# Fitting a nanobody to a NifU domain, one side chain at a time

The surface this nanobody covers is mostly helical. Leucines, valines and a methionine give it a greasy character, with charged and polar side chains among them. It belongs to a bacterial NIF system FeS cluster assembly NifU N-terminal domain-containing protein. All structures and binding outcomes here are computed predictions, not laboratory measurements.

Target sequence: MDLDPVTWFDEHFRNPRHAGSLPADDIDVGTGRVEDARSGDVTRLQVRIDKVSREILDARFKAYGCSFTIASASFITDLVIGRKMVSALAITLDEINEALSLPVTKRYCAELARDAMQLAVVDYETKQDAKAHVISEQNR

Starting nanobody: EVQLVESGGGLVQAGGSLRLSCVASGIDFSEGFMAWYRQPPGNERDWVATIVREDVDDADSVKGRFTVSRDNAKNTLYLQMNSLEPEDTATYYCWDIGNRIWGQGTLVTVSS

Predicted structure:
């Protein structure tokens, strides 16, 4: 059966979505990077957010680690595109763990993805304050 | 050291109201990326609401009953809980998204 219970893990591991990068220096791009000290796994997420609608227009990831780390990063990029940034911050570890059926020993991979996504949003918002400051300095 | 301390929990009758506070020390709350979570007895921690600057999102289960606000001068996040129901019984936590820090929690018990 083509659709016998294929977990989202199988889909995201075999066909990772949104792998790659956005230009980190763009004002509308936020970058978040988290490393798990124990495993050395790294998840980096980037989001492009529309200033007016505050929706995530695009998301990209790079992940270095096991298949669960890749699948978690791929899953969360797919999940957040189209959401308001504030709603993306509300994504829970349970959503990721359950969707991907992560083994207990690999649930830290979901944490990396969630935390990297949250930090990407924080980076984006921080840039907006810095841009406002730079524009003010230029107008003096 | 960044610390978050919740308070304002207690016992309340169904239909009642409570206001929770989360006071931050060691950080500036003004650009706050903050959330409220709750953990019902014997269950996992559930999302309640998130505030980023002026943007607020809240869970369907609390929509229209709970209101998130903050007072940047006091480095304090609030959760106003109205029309409380027994299923709102939980330990409530604040979460600082940027610093990735949980508070200690405050217990809310809603009796029927």
């Amino acid at each position: 059966m083509d659709l016998d219970p294929v977990t989202w893990f199988d889909e995201h591991f075999r066909n990772p979505r949104h792998a790659g990068s956005l230009p980190a220096d763009d004002i509308d791009v936020g970058t978040g990077r988290v490393e798990d000290a124990r495993s050395g796994d790294v998840t980096r997420l980037q989001v492009r957010i529309d200033k007016v609608s505050r929706e995530i227009l695009d998301a990209r990831f790079k992940a270095y680690g096991c298949s669960f780390t890749i699948a978690s990063a791929s899953f969360i990029t797919d999940l957040v595109i189209g959401r308001k940034m504030v709603s993306a911050l509300a994504i829970t570890l349970d959503e990721i763990n359950e969707a991907l059926s992560l083994p207990v020993t690999k649930r830290y991979c979901a944490e990396l993805a969630r935390d990297a996504m949250q930090l990407a949003v924080v980076d984006y918002e921080t840039k907006q304050d810095a841009k406002a400051h730079v524009i003010s300095e230029q107008n003096r | 050291e960044v610390q978050l301390v919740e308070s304002g929990g207690g016992l309340v009758q169904a239909g009642g109201s409570l206001r929770l506070s989360c006071v931050a020390s060691g950080i500036d709350f003004s650009e706050g990326f903050m959330a409220w979570y709750r953990q019902p007895p014997g269950n996992e921690r559930d999302w309640v609401a998130t505030i980023v600057r002026e943007d607020v999102d809240d869970a369907d289960s609390v929509k229209g009953r709970f209101t998130v606000s903050r007072d940047n001068a006091k480095n304090t996040l609030y959760l106003q809980m109205n029309s409380l129901e027994p299923e709102d019984t939980a330990t409530y936590y604040c979460w600082d998204i940027g610093n990735r820090i949980w508070g200690q929690g405050t217990l809310v018990t809603v009796s029927s």

Each mutant carries one mutation on the template, meaning the best design so far. Residues are numbered sequentially along each chain, not by an antibody scheme, and CDR1, CDR2 and CDR3 are the nanobody's binding loops.

## Tyrosine in place of Arg100

The first mutation swaps a positive charge in CDR3 for an aromatic ring. The starting nanobody has no reliable position on the target, so the arginine's contacts are unknown. The mutant is a weaker predicted binder than the template. Its position is also uncertain, leaving the loss unexplained.

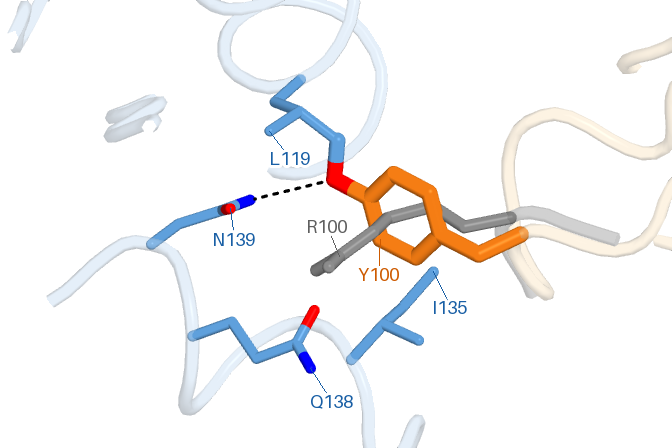
Tyrosine (orange) in place of Arg100 (gray), with the old binder laid onto the new pose and target Leu119, Ile135, Gln138 and Asn139 in blue. Only one of the repeated predictions is pictured each time, with dashes for its possible hydrogen bonds; only those that persist from model to model count as bonds in the text.

## Serine in place of Arg100

Serine shortens the same side chain to a small polar stub. Against the template, this mutant loses on predicted affinity. There are no dependable contacts to say why, and arginine stays.

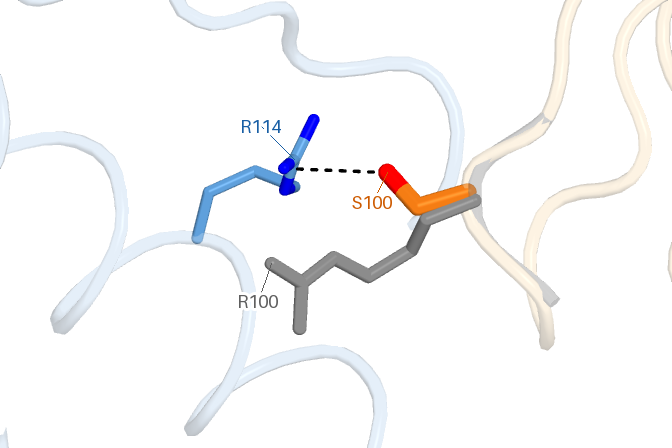
Serine in place of Arg100, with target Arg114 and the old binder laid onto the new pose.

## Lysine in place of Arg100

Lysine keeps the charge but ends in a simple amine. With it present, the nanobody's grip is expected to stay about the same. The lysine does have a modelled partner, resting against target Asp115 in a salt bridge, a close pairing of opposite charges. A tie, however, leaves the template unchanged.

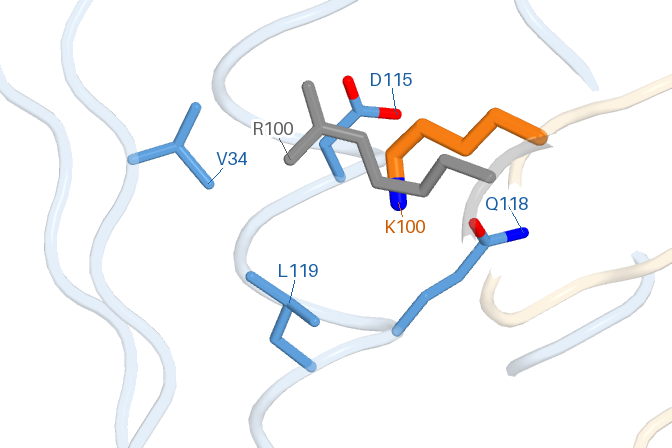
Lysine in place of Arg100, with target Val34, Asp115, Gln118 and Leu119.

## Tyrosine in place of Phe33

This mutation adds a hydroxyl to a CDR1 ring whose contacts are not yet defined. The result is a weaker binder in the prediction. A polar group can be costly to bury, but without a trustworthy complex that is only a guess.

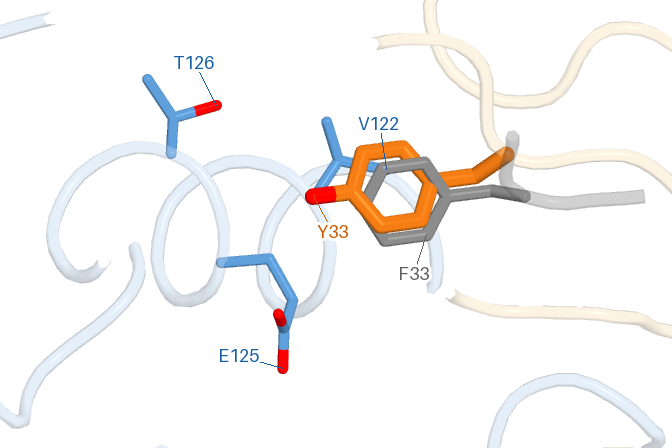
Tyrosine in place of Phe33, with target Val122, Glu125 and Thr126.

## Asparagine in place of Arg53

In CDR2, another arginine with unknown partners gives way to a short, neutral amide. The mutant loses to the template on computed affinity. It cannot be placed reliably, so a role for the missing charge is conjecture.

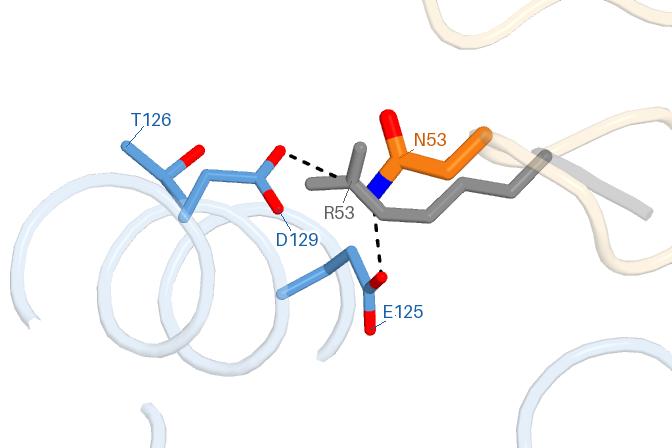
Asparagine in place of Arg53, with target Glu125, Thr126 and Asp129.

## Phenylalanine in place of Ile97

Ile97 in CDR3 has no established contacts, and phenylalanine makes it larger and flatter while keeping it hydrophobic. With this mutation, the nanobody's hold is predicted to tighten. The ring lies against target Leu89 and Gln118, probably covering more surface there than isoleucine can. This mutant becomes the template.

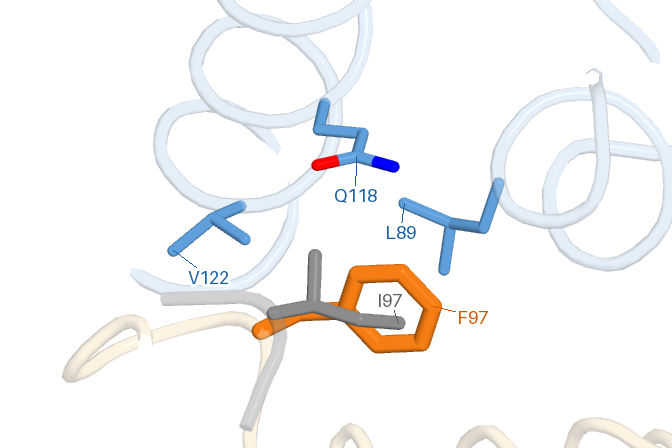
Phenylalanine in place of Ile97, with target Leu89, Gln118 and Val122.

## Lysine in place of Arg53

In the new template, the nanobody's Arg53 forms salt bridges with target Glu125 and Asp129, leans on that glutamate, and sits near the like charge of target Arg54. The lysine mutant is predicted to be an equally effective binder.

Lysine keeps the bridges and packing while avoiding Arg54, and the nanobody's Glu31 no longer crowds Asp129. That relief brings no clear gain, so arginine stays. Given the asparagine result, positive charge seems to be what counts.

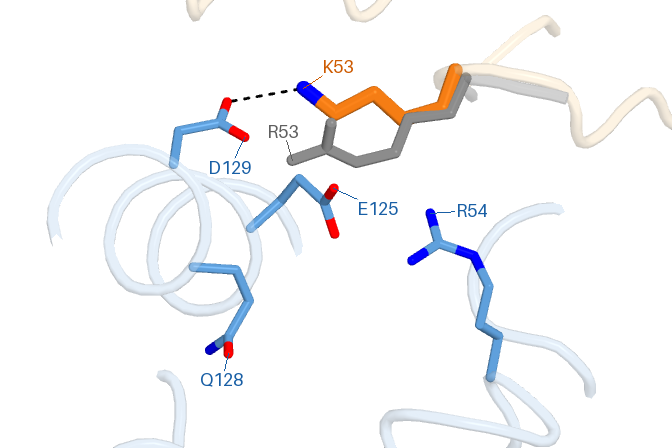
Lysine in place of Arg53, with target Arg54, Glu125, Gln128 and Asp129.

## Glutamine in place of Arg100

The nanobody's Arg100 now rests on target Asp115 in a salt bridge and hydrogen-bonds to target Gln118, although the positive target Arg114 is close. Glutamine offers hydrogen bonding without charge. Against the template, it loses on predicted affinity. The complex becomes uncertain, plausibly because an amide cannot maintain the salt bridge.

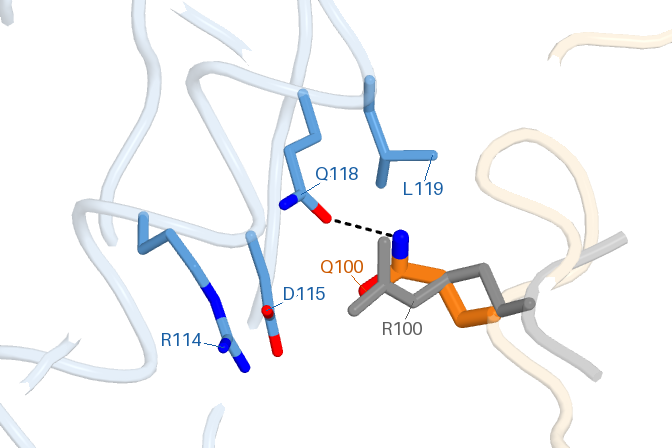
Glutamine in place of Arg100, with target Arg114, Asp115, Gln118 and Leu119.

## Glutamine in place of Phe97

Here a flexible polar side chain replaces the CDR3 ring that meets target Leu89 and Gln118. With glutamine present, the modelled hold loosens sharply, and the nanobody has no clear position. Both isoleucine and glutamine trail phenylalanine, suggesting that this spot rewards a broad hydrophobic face.

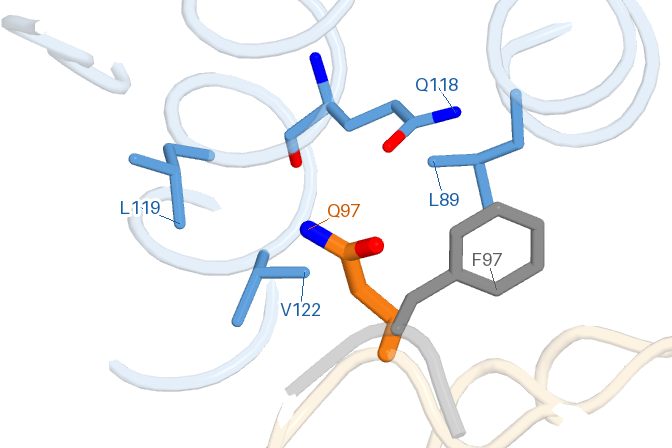
Glutamine in place of Phe97, laid onto the earlier design's pose, with target Leu89, Gln118, Leu119 and Val122.

## Asparagine in place of Gly98

Gly98 in CDR3 has no side chain and only grazes target Val122. The asparagine mutant is computed to bind about as well as the template. It too just brushes the valine, so the added atoms apparently contribute little. The nanobody's Arg100 is no longer close to target Arg114, but the template stands.

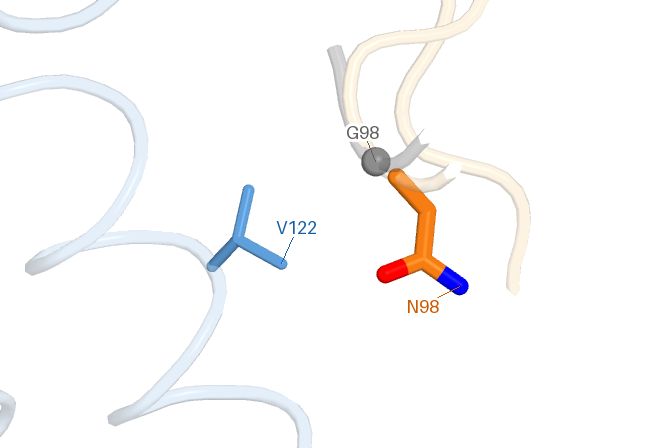
Asparagine in place of Gly98, with target Val122.

## Lysine in place of Arg100, alongside Phe97

This mutation returns on a template where the arginine engages target Asp115 and Gln118. The mutant loses heavily on predicted affinity, and its placement is unreliable.

Arginine's broad guanidinium group may serve both partners in a way that lysine's amine cannot. The earlier tie came against a poorly defined complex, which perhaps had no such arrangement to lose. A mutation's effect depends on its background.

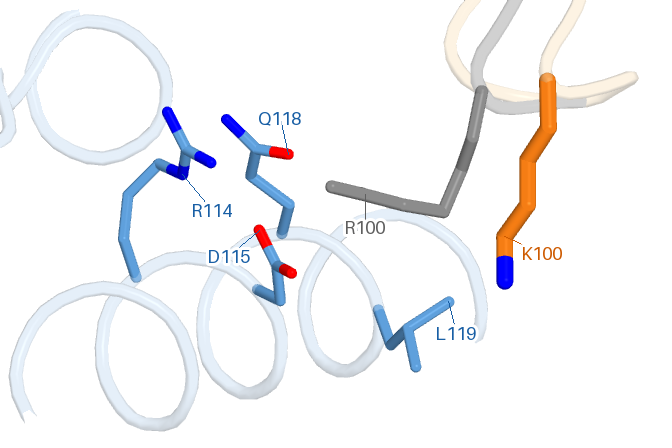
Lysine in place of Arg100, with target Arg114, Asp115, Gln118 and Leu119.

## Phenylalanine in place of Arg100

Phenylalanine puts nonpolar bulk where the arginine meets target Asp115 and Gln118. With it, the nanobody's hold is expected to loosen greatly. No dependable complex emerges, but the likely cause is that the ring can supply neither the salt bridge nor the hydrogen bond.

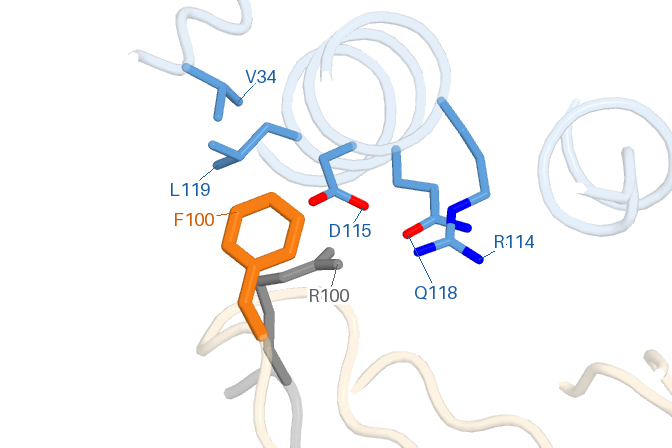
Phenylalanine in place of Arg100, with target Val34, Arg114, Asp115, Gln118 and Leu119.

## Lysine in place of Gly98

A long, positive side chain replaces the CDR3 glycine that skims target Val122. This mutant is a far stronger predicted binder and becomes the template, with Phe97 carried along.

Lysine presses against Val122 without forming a salt bridge. The gain may therefore come from its hydrocarbon stem, which offers nonpolar contact that glycine and the shorter asparagine cannot match.

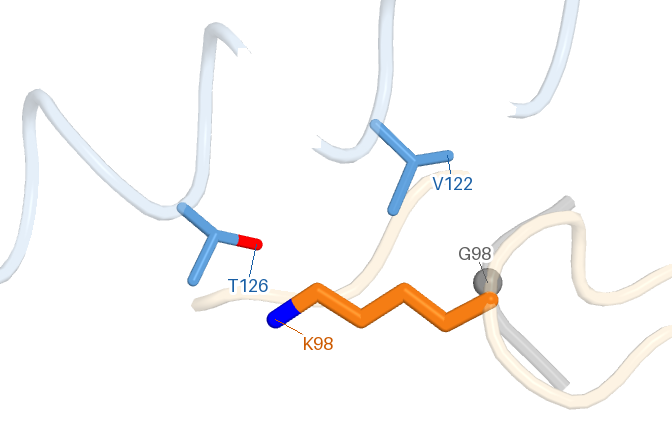
Lysine in place of Gly98, with target Val122 and Thr126.

## Serine in place of Asp55

Asp55 in CDR2 forms a salt bridge with target Arg54 and sits against target Val86. Serine is smaller and uncharged. Against the template, the mutant loses by a wide margin on computed affinity. Its position is no longer clear, suggesting that the charge pair helps anchor the loop.

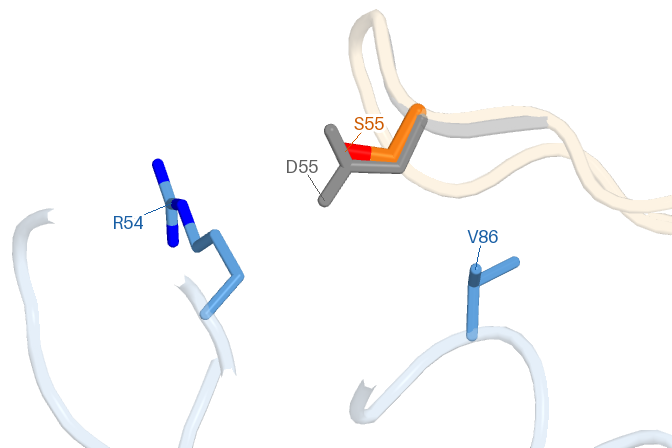
Serine in place of Asp55, with target Arg54 and Val86.

## Alanine in place of Trp95

Trp95 in CDR3 makes only glancing contact with target Gln118, and alanine trims it to a methyl group. With this mutation, the predicted hold loosens drastically, and the complex is poorly defined. So light a contact does not explain the loss. The tryptophan may instead support the nanobody's own loops.

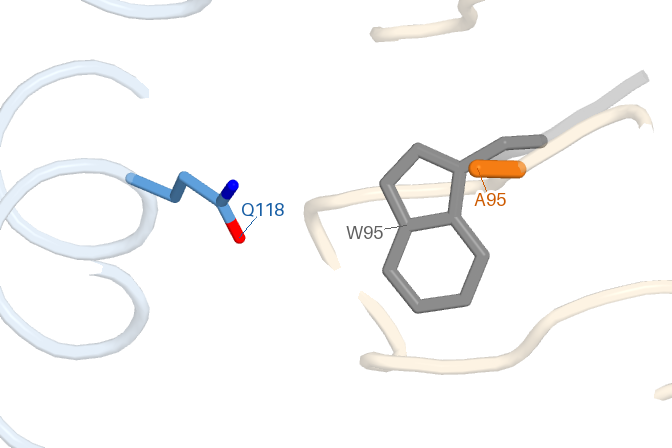
Alanine in place of Trp95, with target Gln118.

## Leucine in place of Phe33

The CDR1 ring now lies on target Val122 and Glu125. Leucine is smaller and branched, but still hydrophobic. The mutant is a stronger predicted binder and takes over as the template.

Leucine keeps those contacts and adds target Leu89 and Val121. CDR2 adjusts too: its Val52 meets target Met85, while its Arg53 packs against target Arg54 and its Glu54 forms a salt bridge with that same arginine. The nanobody's Glu44 escapes the like charge of target Asp94. In exchange, its Arg53 loses the bridge to target Asp129, and its Arg100 no longer packs against target Asp115.

Since the larger tyrosine fares worse on the starting design, a compact side chain may let the whole nanobody sit more snugly.

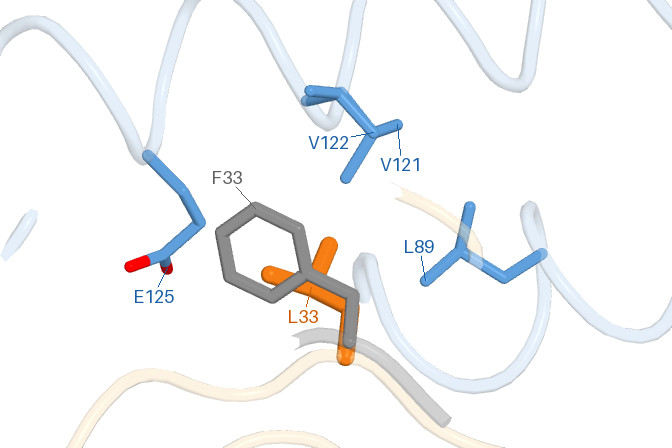
Leucine in place of Phe33, with target Leu89, Val121, Val122 and Glu125.

## Threonine in place of Val56

Val56 in CDR2 hardly reaches target Val86. Threonine has a similar shape, with a hydroxyl replacing a methyl. The mutant ties with the template on predicted affinity and is not carried forward. The contact remains faint, probably too faint for polarity to matter.

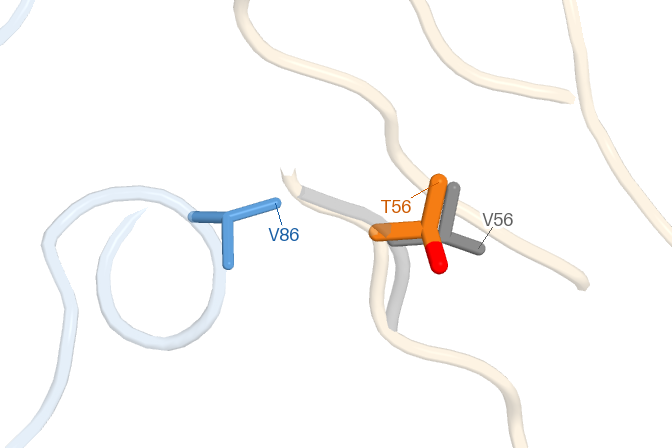
Threonine in place of Val56, with target Val86.

## Isoleucine in place of Glu31

Glu31 in CDR1 touches target Asp129, bringing negative charges together. With uncharged isoleucine there, the nanobody's grip is expected to hold steady. The packing survives and the like-charge pairing disappears, so the repulsion may be mild, perhaps screened by water. Glutamate stays.

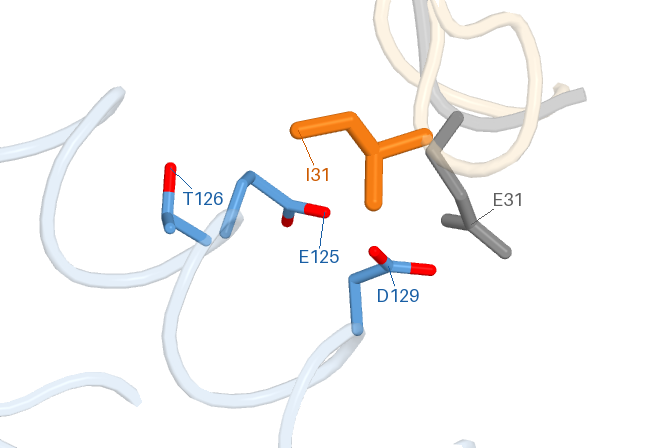
Isoleucine in place of Glu31, with target Glu125, Thr126 and Asp129.

## The design with Leu33, Phe97 and Lys98

The best design overall has phenylalanine in place of Ile97, lysine in place of Gly98 and leucine in place of Phe33. It is predicted to bind far better than the starting nanobody, with a confidently modelled interface.

Final sequence: EVQLVESGGGLVQAGGSLRLSCVASGIDFSEGLMAWYRQPPGNERDWVATIVREDVDDADSVKGRFTVSRDNAKNTLYLQMNSLEPEDTATYYCWDFKNRIWGQGTLVTVSS

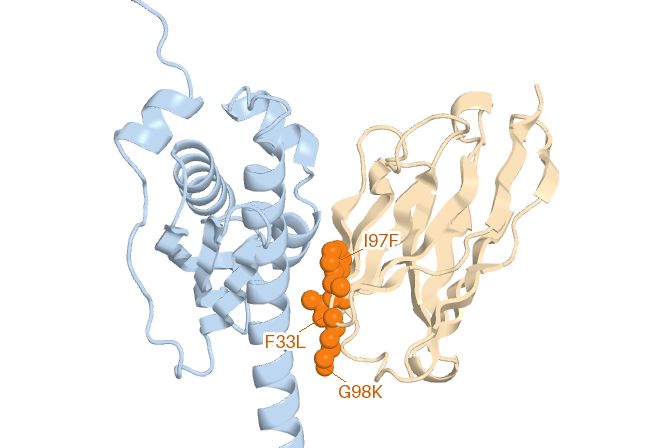
The whole final complex, with the target pale blue, the nanobody pale orange and its changed side chains, Leu33, Phe97 and Lys98, as orange spheres.

## What this target wants from a binder

The predictions favor well-fitted hydrophobic contact around target Leu89, Val121 and Val122. On the nanobody, that means a compact leucine at 33, an aromatic ring at 97 and a long side chain such as lysine at 98. The nanobody's Trp47, Thr50, Val52 and Asp57 cover the stretch from target Met85 to Ala90, with Asp57 hydrogen-bonding to target Ser87, though no mutation tests them.

They also favor complementary charges. Nanobody position 100 prefers arginine for target Asp115 and Gln118, position 55 prefers aspartate for target Arg54, and position 53 accepts arginine or lysine for target Glu125.

The changes to avoid are neutralizing those charges, putting lysine at 100 once Phe97 is present, making 97 polar, placing tyrosine at 33, and cutting down Trp95 because it looks idle. Little predicted benefit comes from removing the charge at 31 or adding a hydroxyl at 56.